Q: What is the target, and where is the site?

A: It is an FMN-binding protein from Eubacteriales, possibly just one domain of it. The site spans several strands, their neighboring loops and the end of a helix.

Q: The target sequence is MRGAYSIVKVEIKDGKIAQAEFLQYNADGTLKDENYGKESGDENYQKAQNALKSSEQYTKKLVETQNVDKVDAVSGATSSWNQFKEAAKNALAKAKK
The starting binder, a nanobody, is QVQLVESGGGLVQPGGSLRLSCAASGFTISDSIMGWYRQAPGKQRELVARFIAGEFTDYADSVKGRFTISGDNAKNTVYLQMNSLKPEDTAVYYCNAELLVFRSDSDEDNYWGQGTQVTVSS

Co-folded model of the target and the binder:
């Protein structure tokens, strides 16, 4: 039922996306941080940390493009790319209300 | 206007239970990160539980298994069921709302209620 999930927070200024925050959570509700992947062995830990670091680009790309559909996937962070797009579209749809 | 109104606090014996309510207006709780925080005298305000985007929950380690956060989207209200209360749970409990999208020229980043006192006396 509930697994890992993500939230996008958006700051709007002068009708534009001024800043965005991509919050990625473990299934237990804790934020993914420097411990993400640690219990899975060194190789998996490095992959998890690299993916988390690479996914940080998505908020910057959203601010640069002003359009979720123009945010392209980053190598090593394709799973988070899908989650980012869904969360960002959901947040931005709420802003139009 | 965004408002958060807490209720349900009080005096209870150790091992007892209380249910806190936070009625929200001016926004929809499913569009935000709702939270319960608490602050004991002389201590920093600390996170107790979060109800995230109307679906997900998160708890501080000190309350896992004893407290349950939930929401009623139809009533736009978040609850904190507190069971097996201990003296160290004594604090003012605050409801917090963090909007997923905010306009920096017209919105606050975070909104707080006035708090409700919970006292667990031994």
């Amino acid at each position: 039922m509930r697994g890992a999930y993500s939230i996008v927070k958006v700051e709007i200024k002068d009708g534009k996306i001024a800043q965005a925050e991509f919050l990625q959570y473990n299934a237990d509700g804790t934020l993914k941080d420097e411990n993400y992947g640690k219990e899975s062995g060194d190789e998996n830990y490095q992959k998890a940390q690299n993916a988390l670091k690479s996914s940080e680009q998505y908020t910057k790309k959203l601010v640069e493009t002003q359009n979720v559909d123009k945010v392209d996937a980053v190598s090593g962070a394709t799973s988070s790319w899908n989650q980012f797009k869904e969360a960002a579209k959901n947040a931005l749809a709420k802003a139009k209300k | 206007q965004v408002q958060l109104v807490e209720s349900g606090g009080g005096l209870v014996q150790p091992g007892g239970s209380l249910r806190l309510s936070c009625a929200a207006s001016g926004f929809t709780i499913s569009d935000s990160i709702m939270g319960w925080y608490r602050q004991a005298p002389g201590k920093q305000r600390e996170l107790v539980a979060r109800f995230i985007a109307g679906e997900f929950t998160d708890y501080a380690d000190s309350v896992k298994g004893r407290f349950t956060i939930s929401g009623d989207n139809a009533k736009n209200t978040v609850y904190l069921q507190m069971n097996s209360l201990k003296p160290e749970d004594t604090a003012v409990y605050y409801c917090n709302a963090e909007l997923l999208v905010f306009r920096s020229d017209s919105d606050e980043d975070n909104y707080w209620g006035q708090g409700t006192q919970v006292t667990v006396s031994s």
How do they meet?

A: Numbering runs sequentially along each chain, not by an antibody scheme. The binder's CDR3 pairs backbone to backbone with target V10 and I12, CDR2 lies against target R2, Y5 and I7, and CDR1 meets target K94 and K97. All structures and effects on binding come from computation, not measurement.

Q: Trial 1 is the binder mutation S104L, in CDR3. What happens?

A: S104 hydrogen-bonds to and packs against target E11, while its backbone pairs with target I12. With leucine, predicted affinity is lower, so the starting design remains the running best. The model cannot place the variant reliably. A purely greasy side chain may be a poor neighbor for the charged E11.

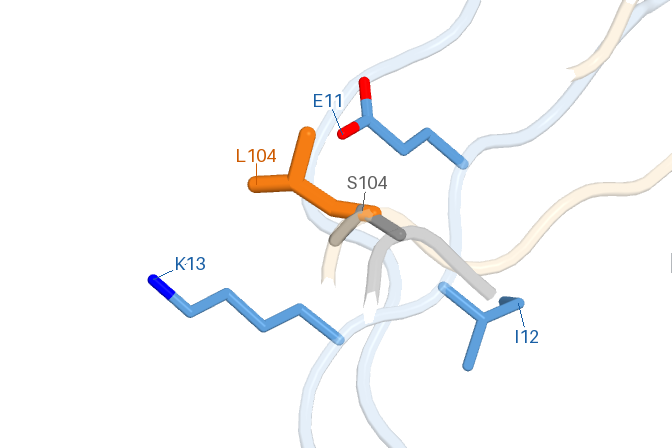
S104L is shown near target E11, I12 and K13, with the old side chain gray, the new one orange and target residues blue. In every panel, a dashed line is a polar contact in that particular model; some don't hold up in repeat predictions, and the text doesn't count them.

Q: Trial 2 moves to CDR2 with R50Q. What is the effect?

A: R50 only grazes target Y25 and G29. The modelled interaction gets much weaker, and the mutation is dropped. No dependable pose emerges, and such light contacts do not explain so large a loss.

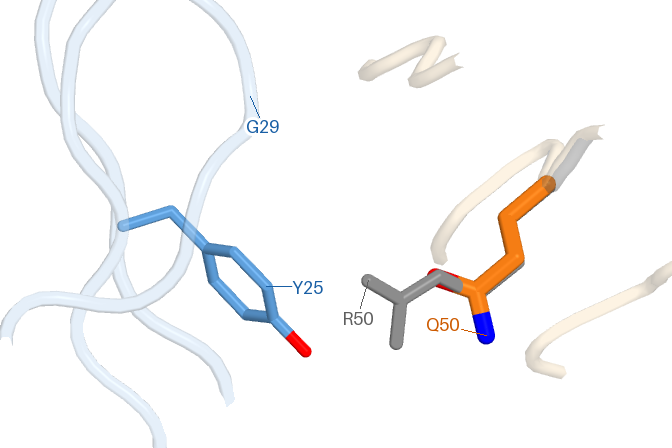
R50Q is laid onto the earlier design's pose, beside target Y25 and G29.

Q: What about trial 3, D31L in CDR1?

A: D31 rests against target K94 and forms a salt bridge with target K97. The variant is far less likely to bind, by the model, so aspartate stays. Its placement is uncertain, but leucine cannot pair with a charge, which probably matters beside these lysines.

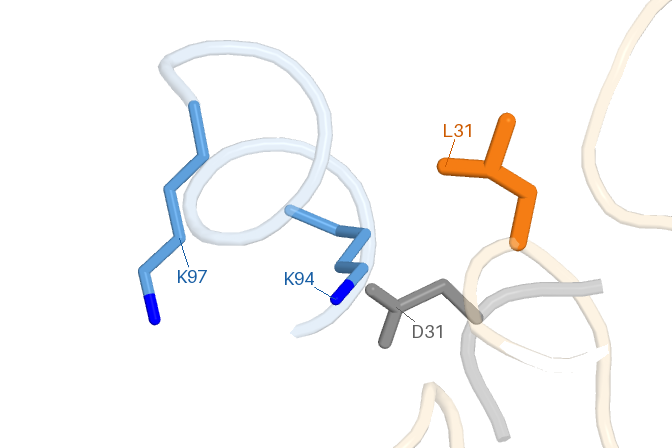
D31L appears with target K94 and K97.

Q: How does F102N fare in trial 4?

A: F102 in CDR3 makes backbone hydrogen bonds with target V10 and I12 and packs against target E11. Predicted affinity decreases, and phenylalanine is kept. The model settles on no clear arrangement. Asparagine has the same backbone groups, so the missing ring is the likelier cause.

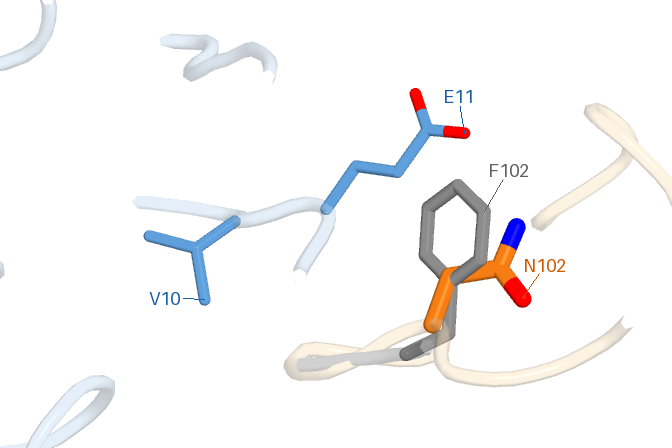
F102N is drawn beside target V10 and E11.

Q: Trial 5 is T57Q. What does it do?

A: T57 in CDR2 hydrogen-bonds through its backbone to target R2. Predicted affinity is about the same, and the running best stands. Glutamine keeps that bond, though binder E98 stops packing against target K9. A backbone contact plausibly leaves some freedom in the side chain.

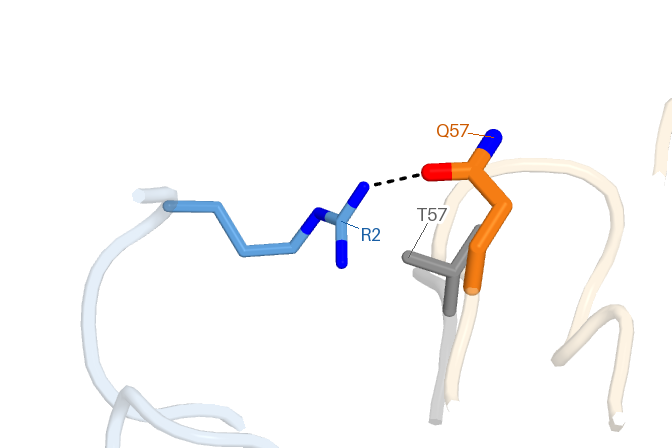
T57Q is shown with target R2.

Q: And D105L, in trial 6?

A: D105 in CDR3 sits near target D14, which is also negative. Leucine is expected to hurt, and it is not adopted. There is no trustworthy pose, and the original contact does not explain why removing a like charge costs anything. Aspartate may support the loop's shape.

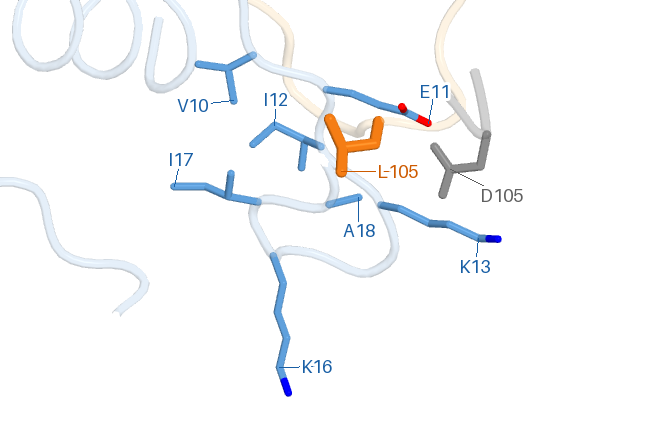
L105 of the D105L variant is laid onto the earlier pose, near target V10, E11, I12, K13, K16, I17 and A18.

Q: Trial 7 brings L100D. How does that go?

A: L100 in CDR3 pairs its backbone with target V10. Predicted affinity is much lower, so leucine remains. The variant's position is unresolved. Aspartate would probably put a charge among nonpolar target residues such as I7 and V10, where shedding water is costly.

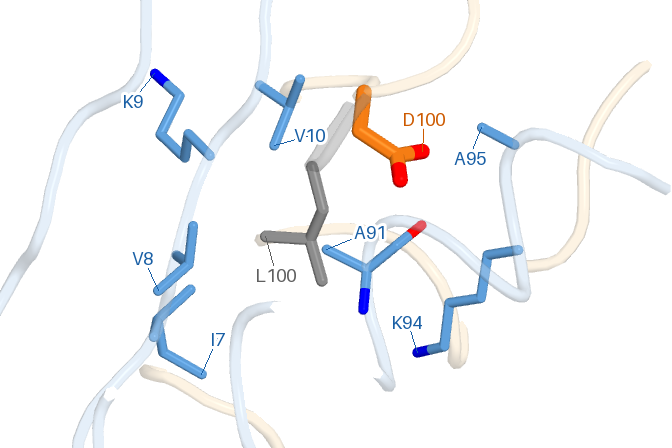
L100D is overlaid on the earlier pose, with target I7, V8, K9, V10, A91, K94 and A95.

Q: What comes of R103Y in trial 8?

A: R103 in CDR3 lies against target I12. Predicted affinity increases, and this variant becomes the running best. Tyrosine keeps the I12 contact and hydrogen-bonds to the backbone of target K96, although binder V101 loses its packing on target V10. The ring probably covers I12 while carrying a polar tip out to K96.

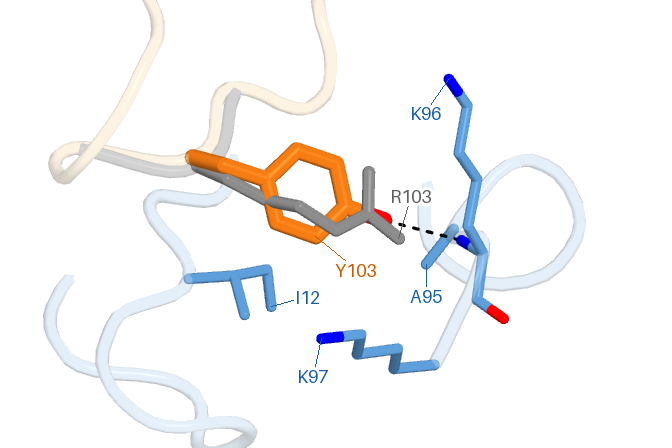
R103Y is shown among target I12, A95, K96 and K97.

Q: Trial 9 puts F102E into that design. What follows?

A: Here F102 packs against target V10 and E11, alongside its backbone bonds. The modelled interaction gets far weaker, and the mutation is discarded. The backbone bonds survive, but the ring's packing is gone and glutamate sits near the negative E11. Among other shifts, binder S104 loses its hydrogen bond to E11. Repulsion likely adds to the cost of losing the ring.

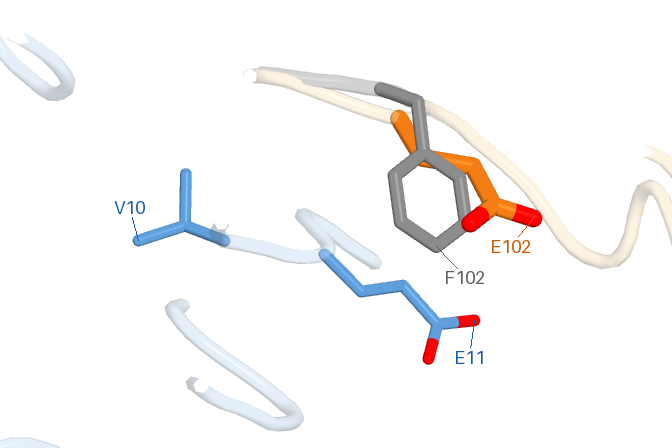
F102E appears next to target V10 and E11.

Q: What does the model make of trial 10, L99D?

A: L99 in CDR3 just brushes target K9. Aspartate is expected to hurt greatly, so it is left out. No reliable complex is predicted, and that faint contact cannot account for the loss. Leucine may help hold the binder's own loop in shape.

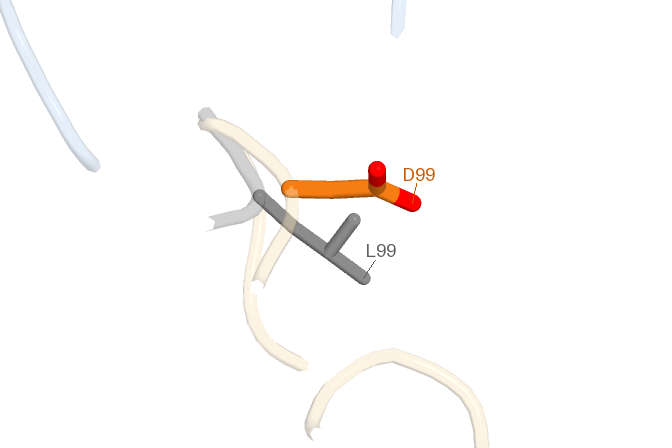
L99D is shown with no target residue close enough to draw.

Q: Trial 11 is D109E. What changes?

A: In the running best, D109 of CDR3 forms a salt bridge with target K9. Predicted affinity hardly moves, and aspartate stays. Glutamate keeps the bridge but also approaches the negative target E21, so its extra length seems to offer no net benefit.

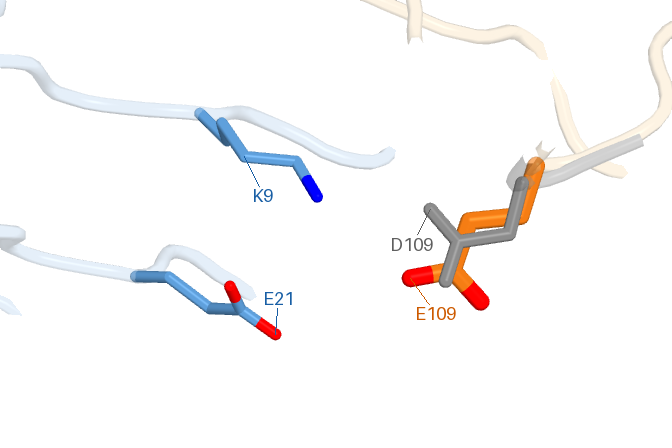
D109E is drawn with target K9 and E21.

Q: How about E98Q in trial 12?

A: E98 in CDR3 also forms a salt bridge with target K9. The variant is about as likely to bind, by the model, and is not carried forward. Glutamine hydrogen-bonds to K9 instead, which apparently suffices in this design.

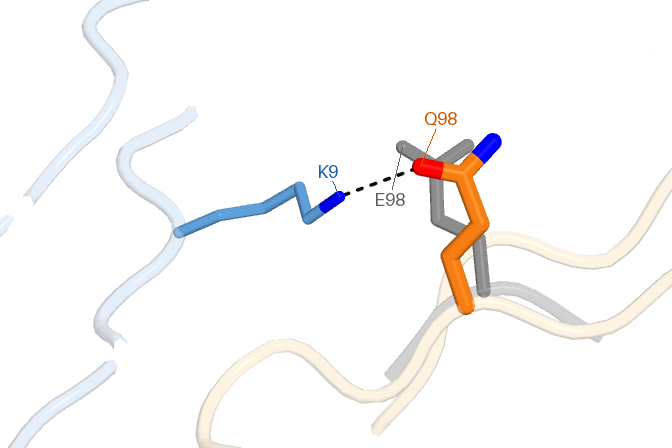
E98Q is shown beside target K9.

Q: Trial 13 makes the mutation Y103I. With what result?

A: Y103 packs against target I12 and hydrogen-bonds to the backbone of target K96. Predicted affinity decreases sharply, so tyrosine is retained. Isoleucine scarcely reaches I12 and has no group for the hydrogen bond. Since arginine and tyrosine both pack there, reach seems to matter more than greasiness alone.

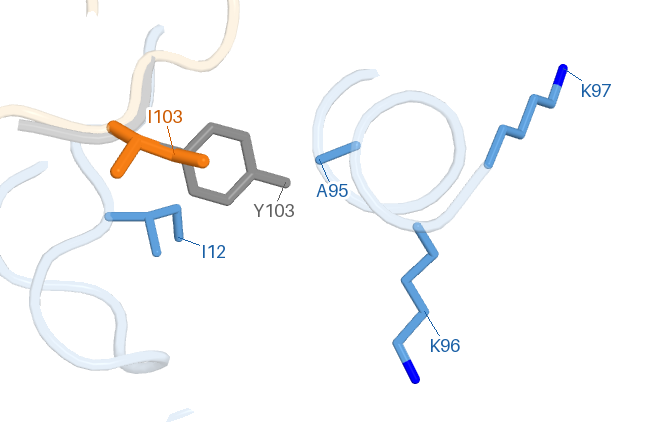
Y103I appears with target I12, A95, K96 and K97.

Q: What happens with E98M in trial 14?

A: The running best still has E98's salt bridge to target K9. With methionine the modelled interaction gets weaker, and the mutation is set aside. Methionine packs against K9 but offers its charged tip no good partner, which glutamate and glutamine both do. That is the likely difference.

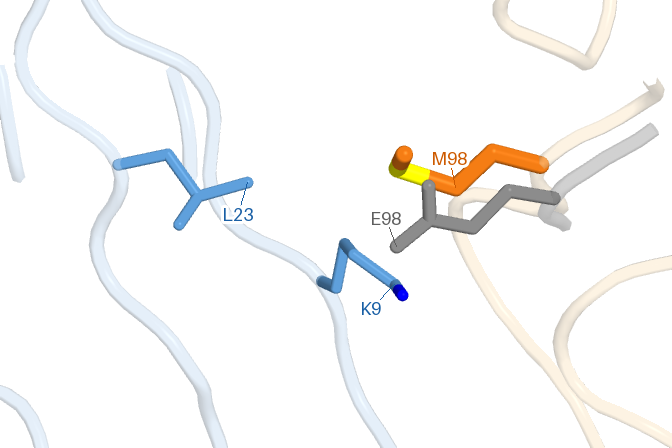
E98M is drawn near target K9 and L23.

Q: Trial 15 is S104K. How does it compare?

A: S104 has its hydrogen bond and packing with target E11, plus its backbone pairing with target I12. Predicted affinity is essentially unchanged, and serine stays. Lysine keeps the pairing and packs against target E11 and K13, while binder D109 loses its bridge to target K9. Serine's side-chain bond thus looks replaceable, and lysine's charged tip may suit these surroundings better than leucine does.

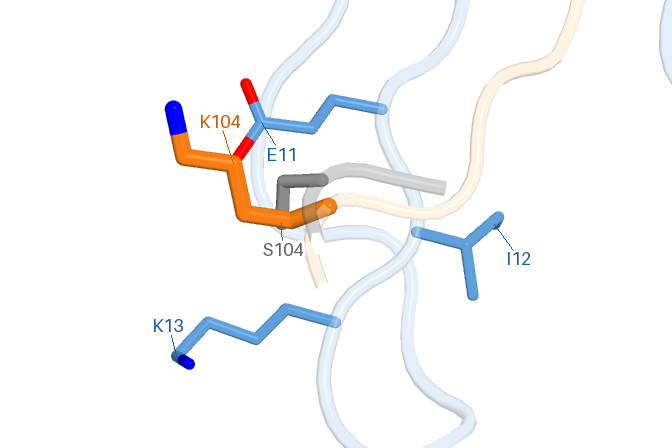
S104K is shown with target E11, I12 and K13.

Q: What does D58S do in trial 16?

A: D58 in CDR2 rests against target G29. This variant is more likely to bind, by the model, and takes over as the running best. Serine hydrogen-bonds to the backbone of G29. Binder I33 now packs against target K9, binder I52 against target Y25, and binder E55 hydrogen-bonds to target Y5, while D109's bridge to K9 is lost. A small, neutral side chain may let CDR2 settle closer.

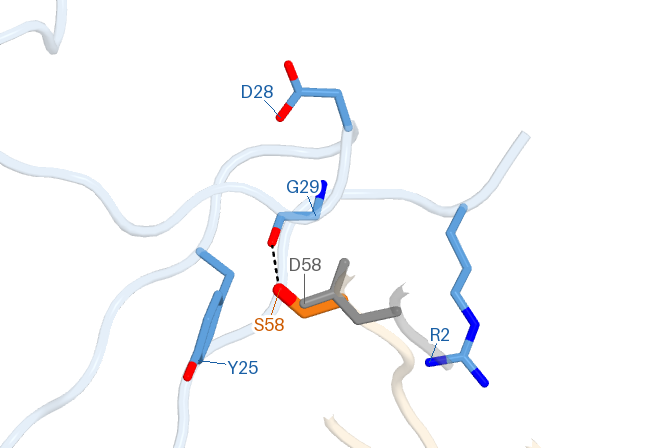
D58S appears among target R2, Y25, D28 and G29.

Q: Trial 17 applies E98Q to this running best. What is the outcome?

A: E98 again starts out in a salt bridge with target K9. Predicted affinity is lower, so glutamate is kept. Glutamine hydrogen-bonds to K9 as before, but binder E55 loses its contacts with target Y5, and binder F56 its packing on target Y25. With D109 no longer bridging to K9, E98's charge may matter more. A mutation tolerated in one design can be costly in another.

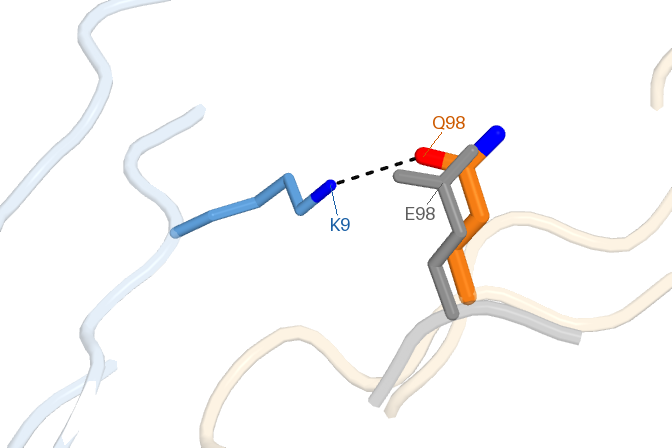
E98Q is drawn next to target K9.

Q: And trial 18, D109R?

A: At this point D109 has no consistent contact with the target. The modelled interaction gets stronger, and the variant becomes the running best. Arginine forms a salt bridge with target E11, despite lying near the positive target K9. Its length and charge probably gain more from E11 than they lose to K9.

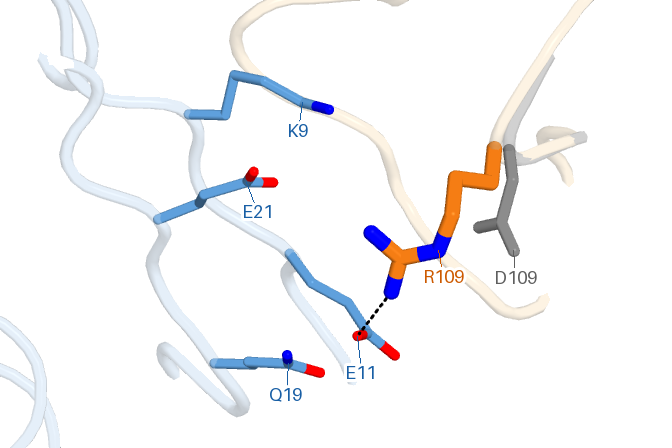
D109R is shown with target K9, E11, Q19 and E21.

Q: Which design comes out best overall?

A: The one carrying R103Y, D58S and D109R. Its predicted affinity is much higher than the starting design's, and the model is confident in its interface. Its sequence is QVQLVESGGGLVQPGGSLRLSCAASGFTISDSIMGWYRQAPGKQRELVARFIAGEFTSYADSVKGRFTISGDNAKNTVYLQMNSLKPEDTAVYYCNAELLVFYSDSDERNYWGQGTQVTVSS

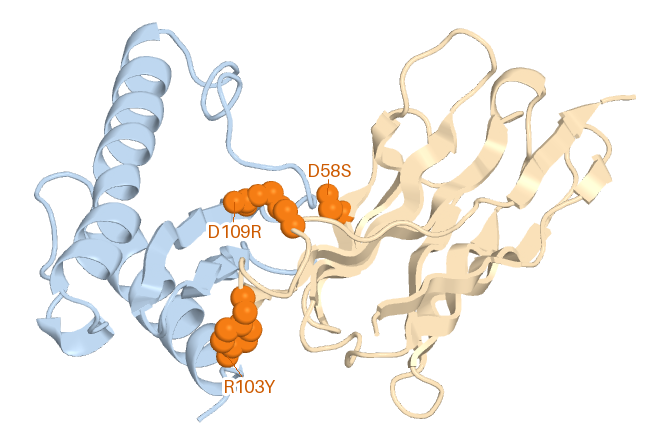
The whole final complex is shown with the target pale blue, the binder pale orange and side chains that differ from the start as orange spheres.

Q: So what does this target want from a binder?

A: The predictions favor a CDR3 that pairs its backbone with target V10 and I12 through binder positions 100, 102 and 104. They favor leucine at 100, an aromatic ring at 102, and tyrosine at 103 to cover target I12 and reach the backbone of K96. Position 104 accepts serine or lysine.

Around that strand, they favor matched charges: binder E98 for target K9, R109 for target E11, and D31 for the lysines around target K94. In CDR2, binder I52 and F56 pack against target Y5 and Y25, and a small hydrogen-bonding residue at 58 suits the backbone of target G29.

They argue against acids at binder 99, 100 and 102, asparagine at 102, isoleucine at 103, and greasy replacements at 31, 98, 104 and 105. Binder R50 and L99 are also worth keeping, since even residues that touched the target only lightly were predicted to be costly to replace.